# Tuning a nanobody against a bacterial cupin

The target is a quercetin dioxygenase-like cupin family protein from Actinomycetes, possibly a single domain of it: MGESRIARAKDNVTEEYPWGHLDWFVSGALGNSDTLTVGRCTIEPGQANHAHYHPNCDEVLHVLRGTIRHRLDDEYFEMSEGDTISIPSGRIHNATNVGAEQALLMITFSTPERQVVSADAGTTAE

The starting binder is a nanobody: QVQLVESGGGLVQPGRSLRLSCAASGYTFSKSDFAWYRQAPGKQRELVASILSSGRPFYADSVKGRFTISRDNGKNTVYLQMNSLKPEDTAVYYCNVIGGAYWGQGTQVTVSS

The site combines target strand residues T67, R69, E78, S80, T96 and N97 with loops spanning P45 to A48 and V98 to E101. Positions are counted straight along each chain, without an antibody numbering scheme.

Every structure and binding effect here is computed, and none is measured. Each trial mutates the best design so far, called the reference, and is compared with it.

## D to S at position 33

The binder's D33, in CDR1, forms a salt bridge with the target's R69 and rests against its V98. The serine form is predicted to grip the target far less tightly, and no reliable pose emerges. Losing the negative charge opposite R69 is the likely cause.

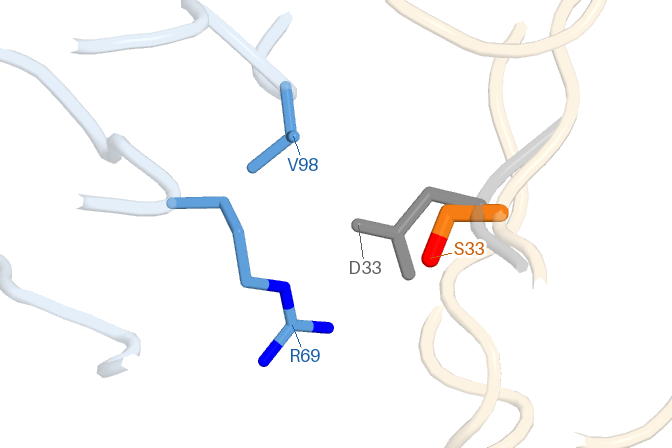
D to S at position 33 near target R69 and V98, overlaid on the reference pose, with the old side chain gray, the new one orange and target residues blue. Only one of the repeated predictions is pictured each time, with dashes for its possible hydrogen bonds; a bond that most other predictions lack is treated as absent in the text.

## F to S at position 58

The binder's F58, in CDR2, lies against the target's T67 and G99. Swap in serine and predicted binding ends up weaker, with an uncertain placement. A small polar side chain probably leaves this patch uncovered.

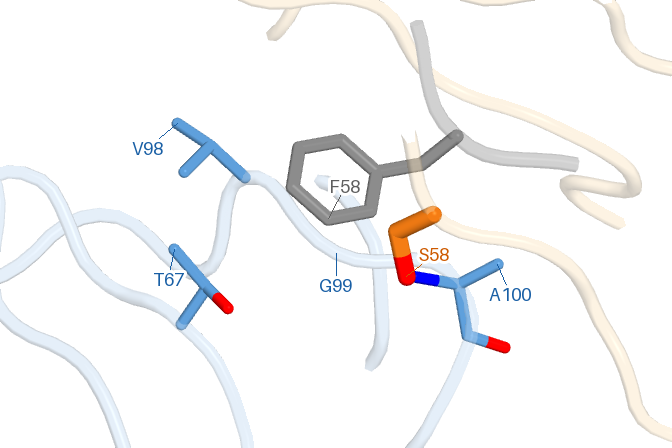
F to S at position 58, with target T67, V98, G99 and A100.

## S to L at position 50, L to V at 52, R to Q at 56

In the binder's CDR2, S50 hydrogen bonds to the backbone of target V98, L52 touches target E78 and V98, and R56 pairs with E78's charge. This variant's computed affinity sinks far below the reference, without a dependable pose. A hydroxyl, a carbon and a positive charge disappear together, so the blame cannot be divided.

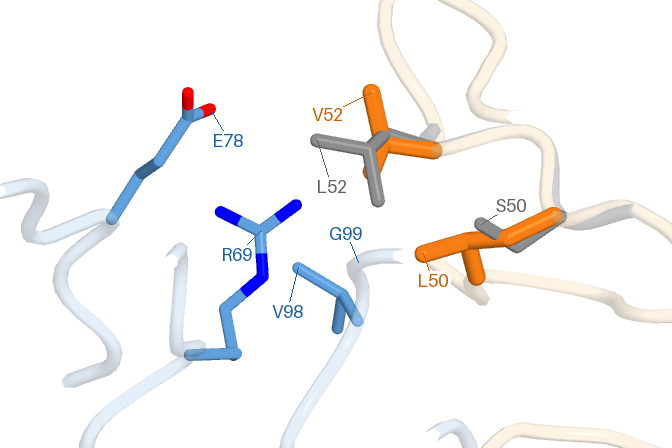
L to V at 52 and S to L at 50, overlaid on the reference pose near target R69, E78, V98 and G99.

## D to M at position 33

Methionine replaces the binder aspartate that contacts target R69 and V98. Introducing it sharply lowers predicted affinity and leaves the binding mode unresolved. Methionine could plausibly pack against valine, which suggests that the salt bridge is the more valuable of aspartate's two jobs.

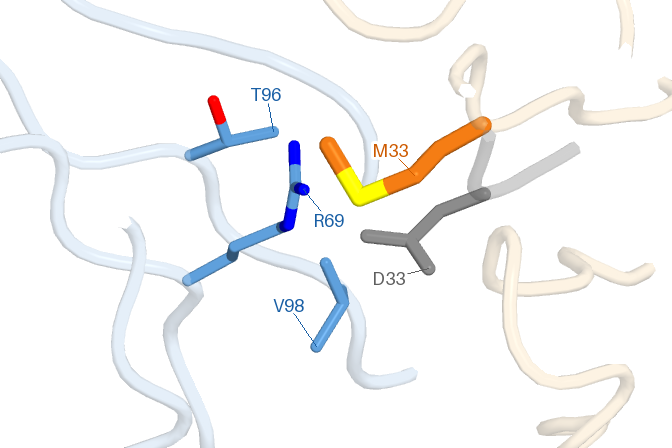
D to M at position 33, with target R69, T96 and V98.

## D to E at position 33, S to L at 50, L to I at 52

The binder's D33, S50 and L52 all meet target V98, while D33 also reaches R69 and L52 reaches E78. Should these mutations be adopted, the target is expected to be held far more weakly. No convincing complex forms. Glutamate keeps the charge, but the accompanying mutations hide whether its extra length is tolerated.

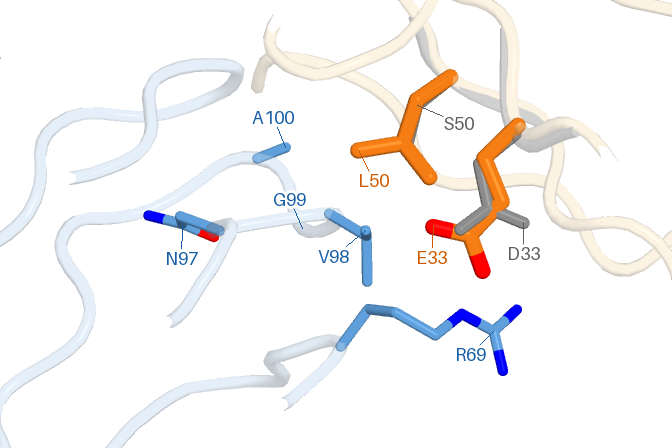
D to E at 33 and S to L at 50, overlaid on the reference pose near target R69 and V98 to A100.

## L to Y at position 52

The binder's L52 sits against target E78 and V98. The tyrosine form grips much less tightly in the prediction and has no settled pose. The ring may be too bulky for this space.

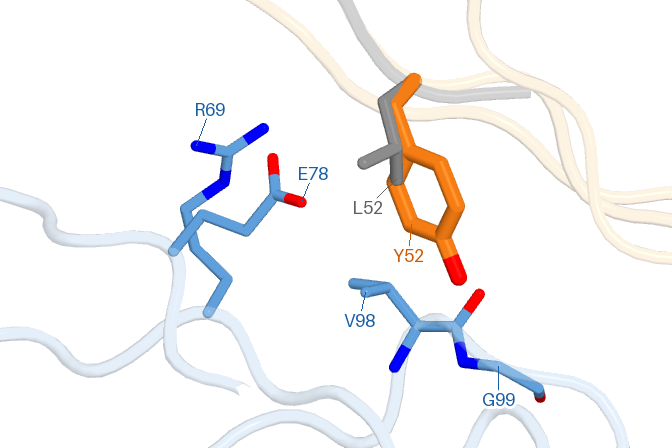
L to Y at position 52, overlaid on the reference pose near target R69, E78, V98 and G99.

## S to Y at position 50

The binder's S50 hydrogen bonds to the target backbone at V98. Swap in tyrosine and modelled binding becomes far weaker, with no trustworthy placement. Tyrosine also has a hydroxyl, but probably carries it too far out to make the same bond.

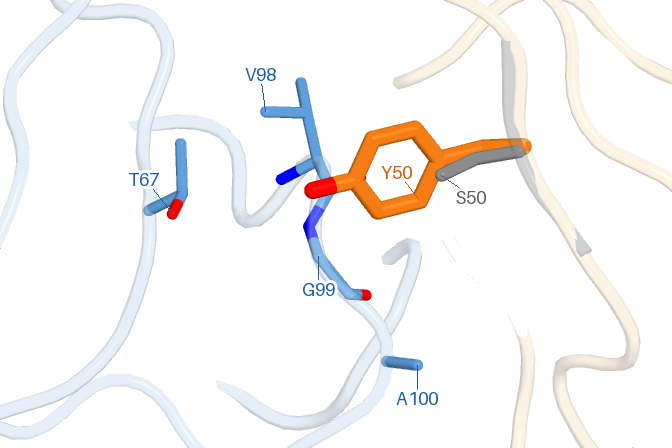
S to Y at position 50, overlaid on the reference pose near target T67 and V98 to A100.

## F to L at position 58

Leucine replaces the binder's ring against target T67 and G99. This variant's predicted affinity rises above the reference, and it becomes the new reference. L58 keeps the T67 contact and packs against target V98. A smaller, flexible hydrophobic side chain seems to fit here better than a flat ring, while covering surface that serine cannot.

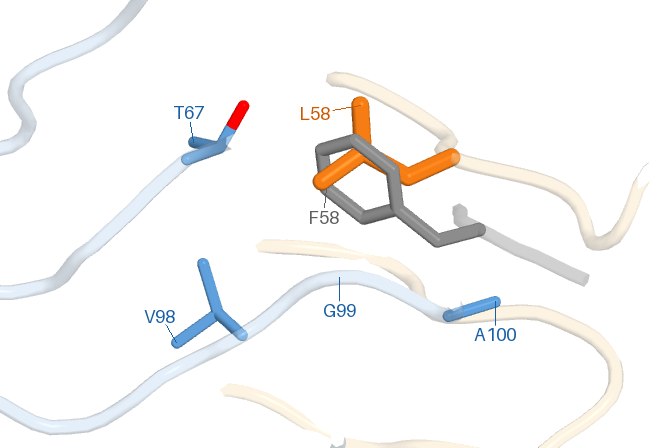
F to L at position 58, with target T67, V98, G99 and A100.

## R to I at position 56, L to Y at 58, Y to R at 59

The binder's R56 forms a salt bridge with target E78, L58 covers target T67 and V98, and Y59 just grazes target A100. Introducing the three mutations greatly lowers computed affinity, and the pose becomes unreliable. The lost charge pair and the return of a ring at 58 are both plausible contributors.

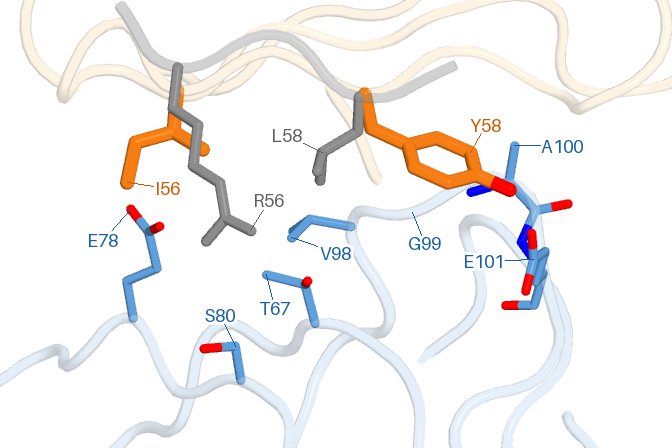
L to Y at 58 and R to I at 56, overlaid on the reference pose near target T67, E78, S80 and V98 to E101.

## S to Y at position 50, S to T at 53, Y to W at 59

The binder's S50 and S53 hydrogen bond to the target's V98 backbone and R69 respectively, and Y59 brushes target A100. With these mutations adopted, the predicted hold is far weaker and no clear pose appears. Tyrosine at 50 was already damaging alone, so this says little about the other two.

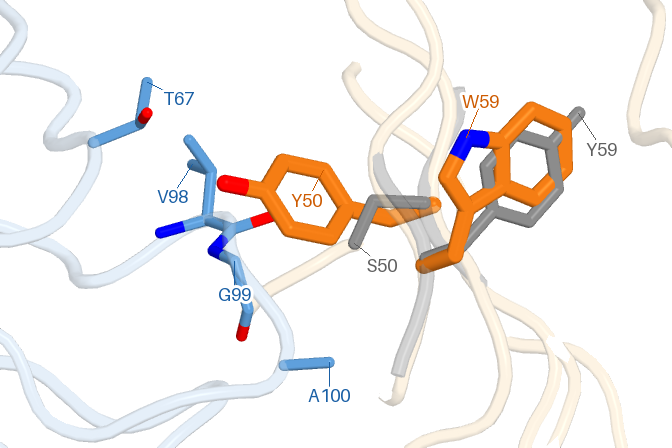
S to Y at 50 and Y to W at 59, overlaid on the reference pose near target T67 and V98 to A100.

## T to D at position 28, L to D at 58, G to A at 99

The binder's T28 has no steady target contact, L58 covers target T67 and V98, and the binder's G99, in CDR3, skims target G46. This form is predicted to grip less tightly.

D28 still makes no lasting contact. D58 touches target G99 and hydrogen bonds to the backbone of target A100, while the binder's A99 makes a backbone-to-backbone bond with G46. The new bonds may not repay the loss of leucine's packing, though no mutation is isolated.

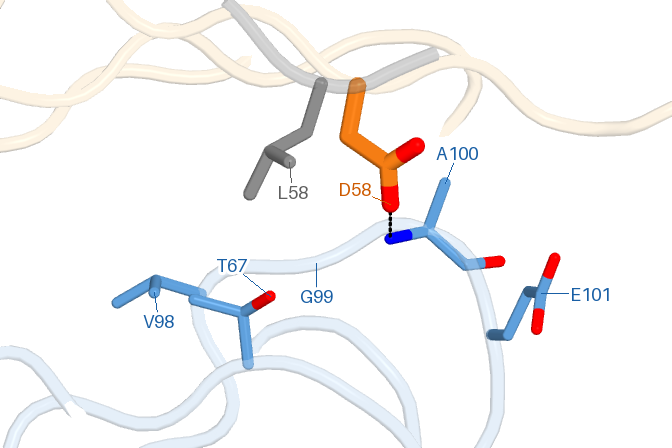
L to D at position 58, with target T67 and V98 to E101.

## L to I at position 52

Isoleucine replaces the binder leucine lying against target E78 and V98. Swap it in and predicted binding ends up far weaker, without a credible pose. The two residues are isomers, but isoleucine branches closer to the backbone. Together with the tyrosine result, this suggests that the position demands a particular shape.

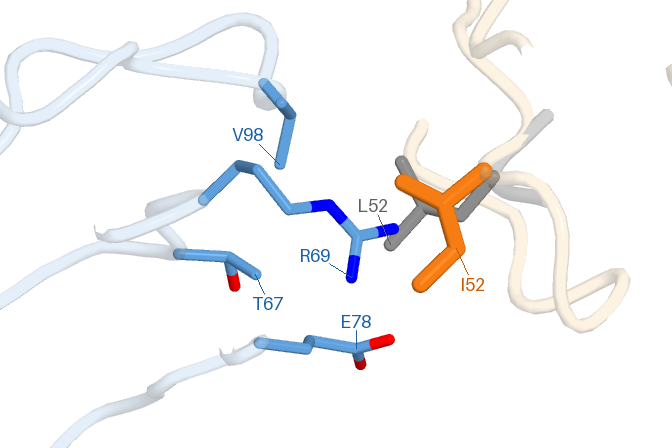
L to I at position 52, overlaid on the reference pose near target T67, R69, E78 and V98.

## G to D at position 55, G to T at 99, G to D at 100

Of these three binder glycines, G55 and G100 have no steady target contact, and G99 lightly touches target G46. The variant's computed affinity climbs far above the reference, so all three mutations are carried forward.

The binder's T99 now packs against target T96, and its R56 gains a hydrogen bond to target S80. Neither aspartate makes a lasting contact, so the contacts do not explain their part. Replacing flexible glycines may also steady the loops, but no single mutation can take the credit.

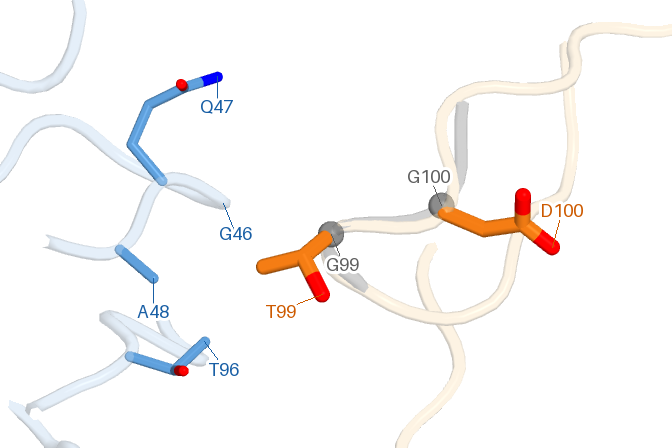
G to T at 99 and G to D at 100, with target G46, Q47, A48 and T96.

## S to G at position 50

Glycine removes the side chain from the binder's S50, which hydrogen bonds to the backbone of target V98. Introducing it steeply lowers predicted affinity and leaves the placement in doubt. Crowding cannot explain this loss, so the position probably needs both small size and a well-placed hydroxyl.

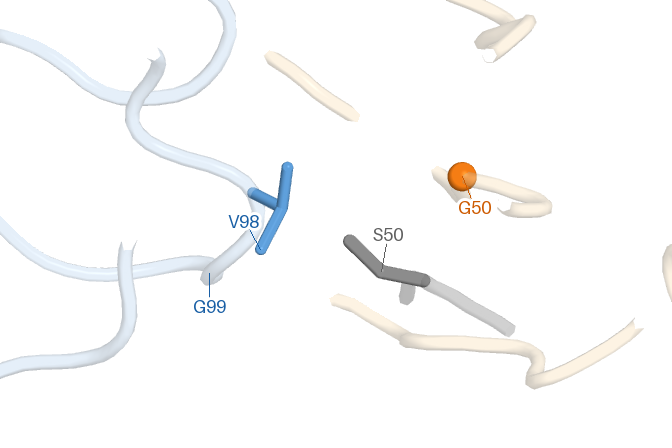
S to G at position 50, with target V98 and G99.

## D to I at position 33, S to T at 53, T to V at 99

The binder's D33 contacts target R69 and V98, S53 hydrogen bonds to R69, and T99 rests on target T96. Should these mutations be adopted, the modelled hold is much weaker, with no dependable pose. Removing the charge at 33 could suffice, as the serine and methionine trials suggest, leaving the other two mutations unjudged.

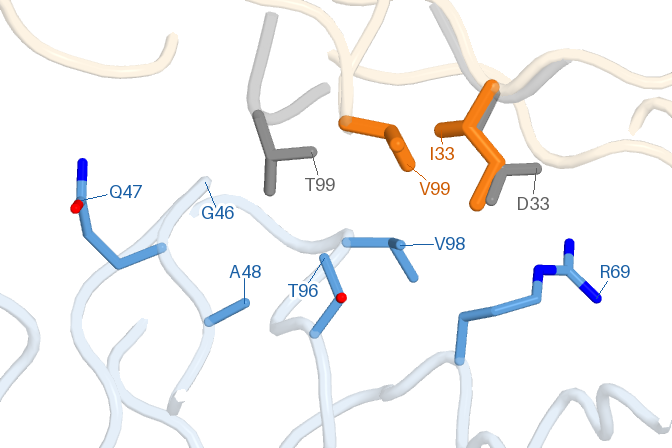
T to V at 99 and D to I at 33, overlaid on the reference pose near target G46 to A48, R69, T96 and V98.

## R to Y at position 56

The binder's R56 both forms a salt bridge with target E78 and hydrogen bonds to target S80. The tyrosine form is expected to grip less tightly. Y56 only brushes E78, and a neutral ring apparently cannot replace arginine's long, charged reach.

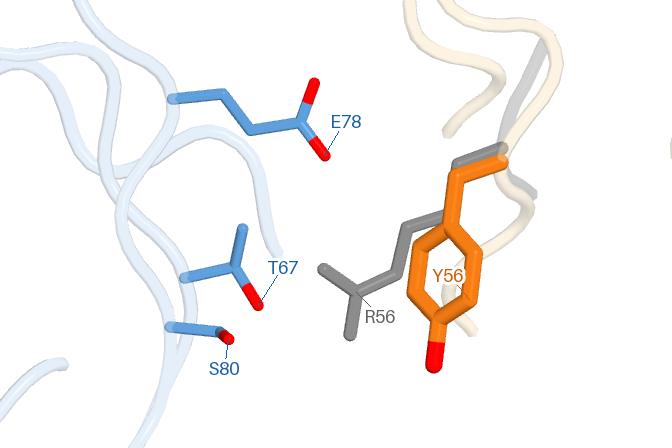
R to Y at position 56, with target T67, E78 and S80.

## L to V at position 58, T to A at 99, A to D at 101

The binder's L58 covers target T67, V98 and G99, its T99 meets target T96, and its A101 has no steady contact. Swap in all three mutations and predicted binding ends up far weaker.

V58 merely grazes target V98, G99 and A100. The binder's A99 trades the T96 contact for a backbone bond with target G46, D101 stays unengaged, and R56 loses its bond to target S80. Shortening two packing side chains is a plausible cause, although their effects are not separated.

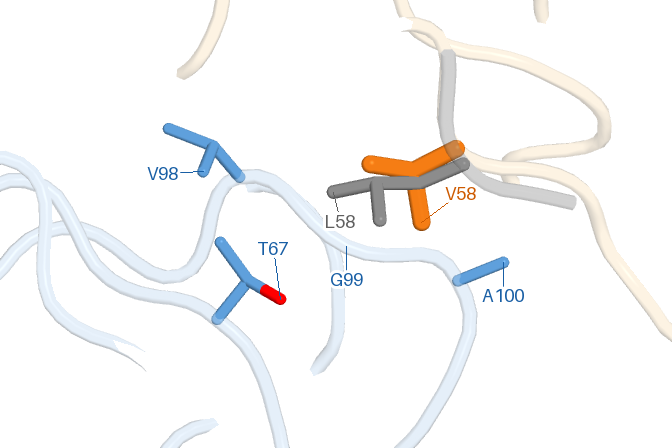
L to V at position 58, with target T67, V98, G99 and A100.

## What this target wants

The best design carries F to L at position 58, G to D at 55, G to T at 99 and G to D at 100. It is predicted to bind far better than the start, with a confidently modelled interface: QVQLVESGGGLVQPGRSLRLSCAASGYTFSKSDFAWYRQAPGKQRELVASILSSDRPLYADSVKGRFTISRDNGKNTVYLQMNSLKPEDTAVYYCNVITDAYWGQGTQVTVSS

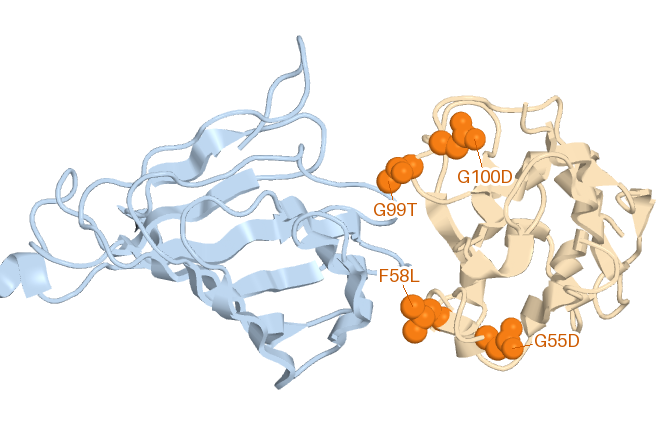
The final complex, with the target pale blue, the binder pale orange and side chains that differ from the start as orange spheres.

The predictions favor opposite charges facing the target's two charged strand residues: binder D33 for R69 and binder R56 for E78, with R56 also reaching S80. The binder's S53 and S54 add hydrogen bonds to R69 and E78 respectively.

Target V98 is the hub of the interface, surrounded by the binder's D33, S50, L52, L58 and I98. Here the predictions favor a small hydroxyl at 50 and leucine at both 52 and 58. The binder's L47 covers target P45, G99 and A100, while I98 also reaches target G46. In and around the CDR3 contact with target T96, threonine at 99 is favored as part of a set with aspartates at 55 and 100. The binder's D61 lies near the like-charged target E101, a possible repulsion that no trial tests.

The predictions argue against neutral residues at 33 or 56, against enlarging or removing the serine side chain at 50, and against short or polar residues at 58. At 52, they disfavor even the seemingly conservative move to isoleucine.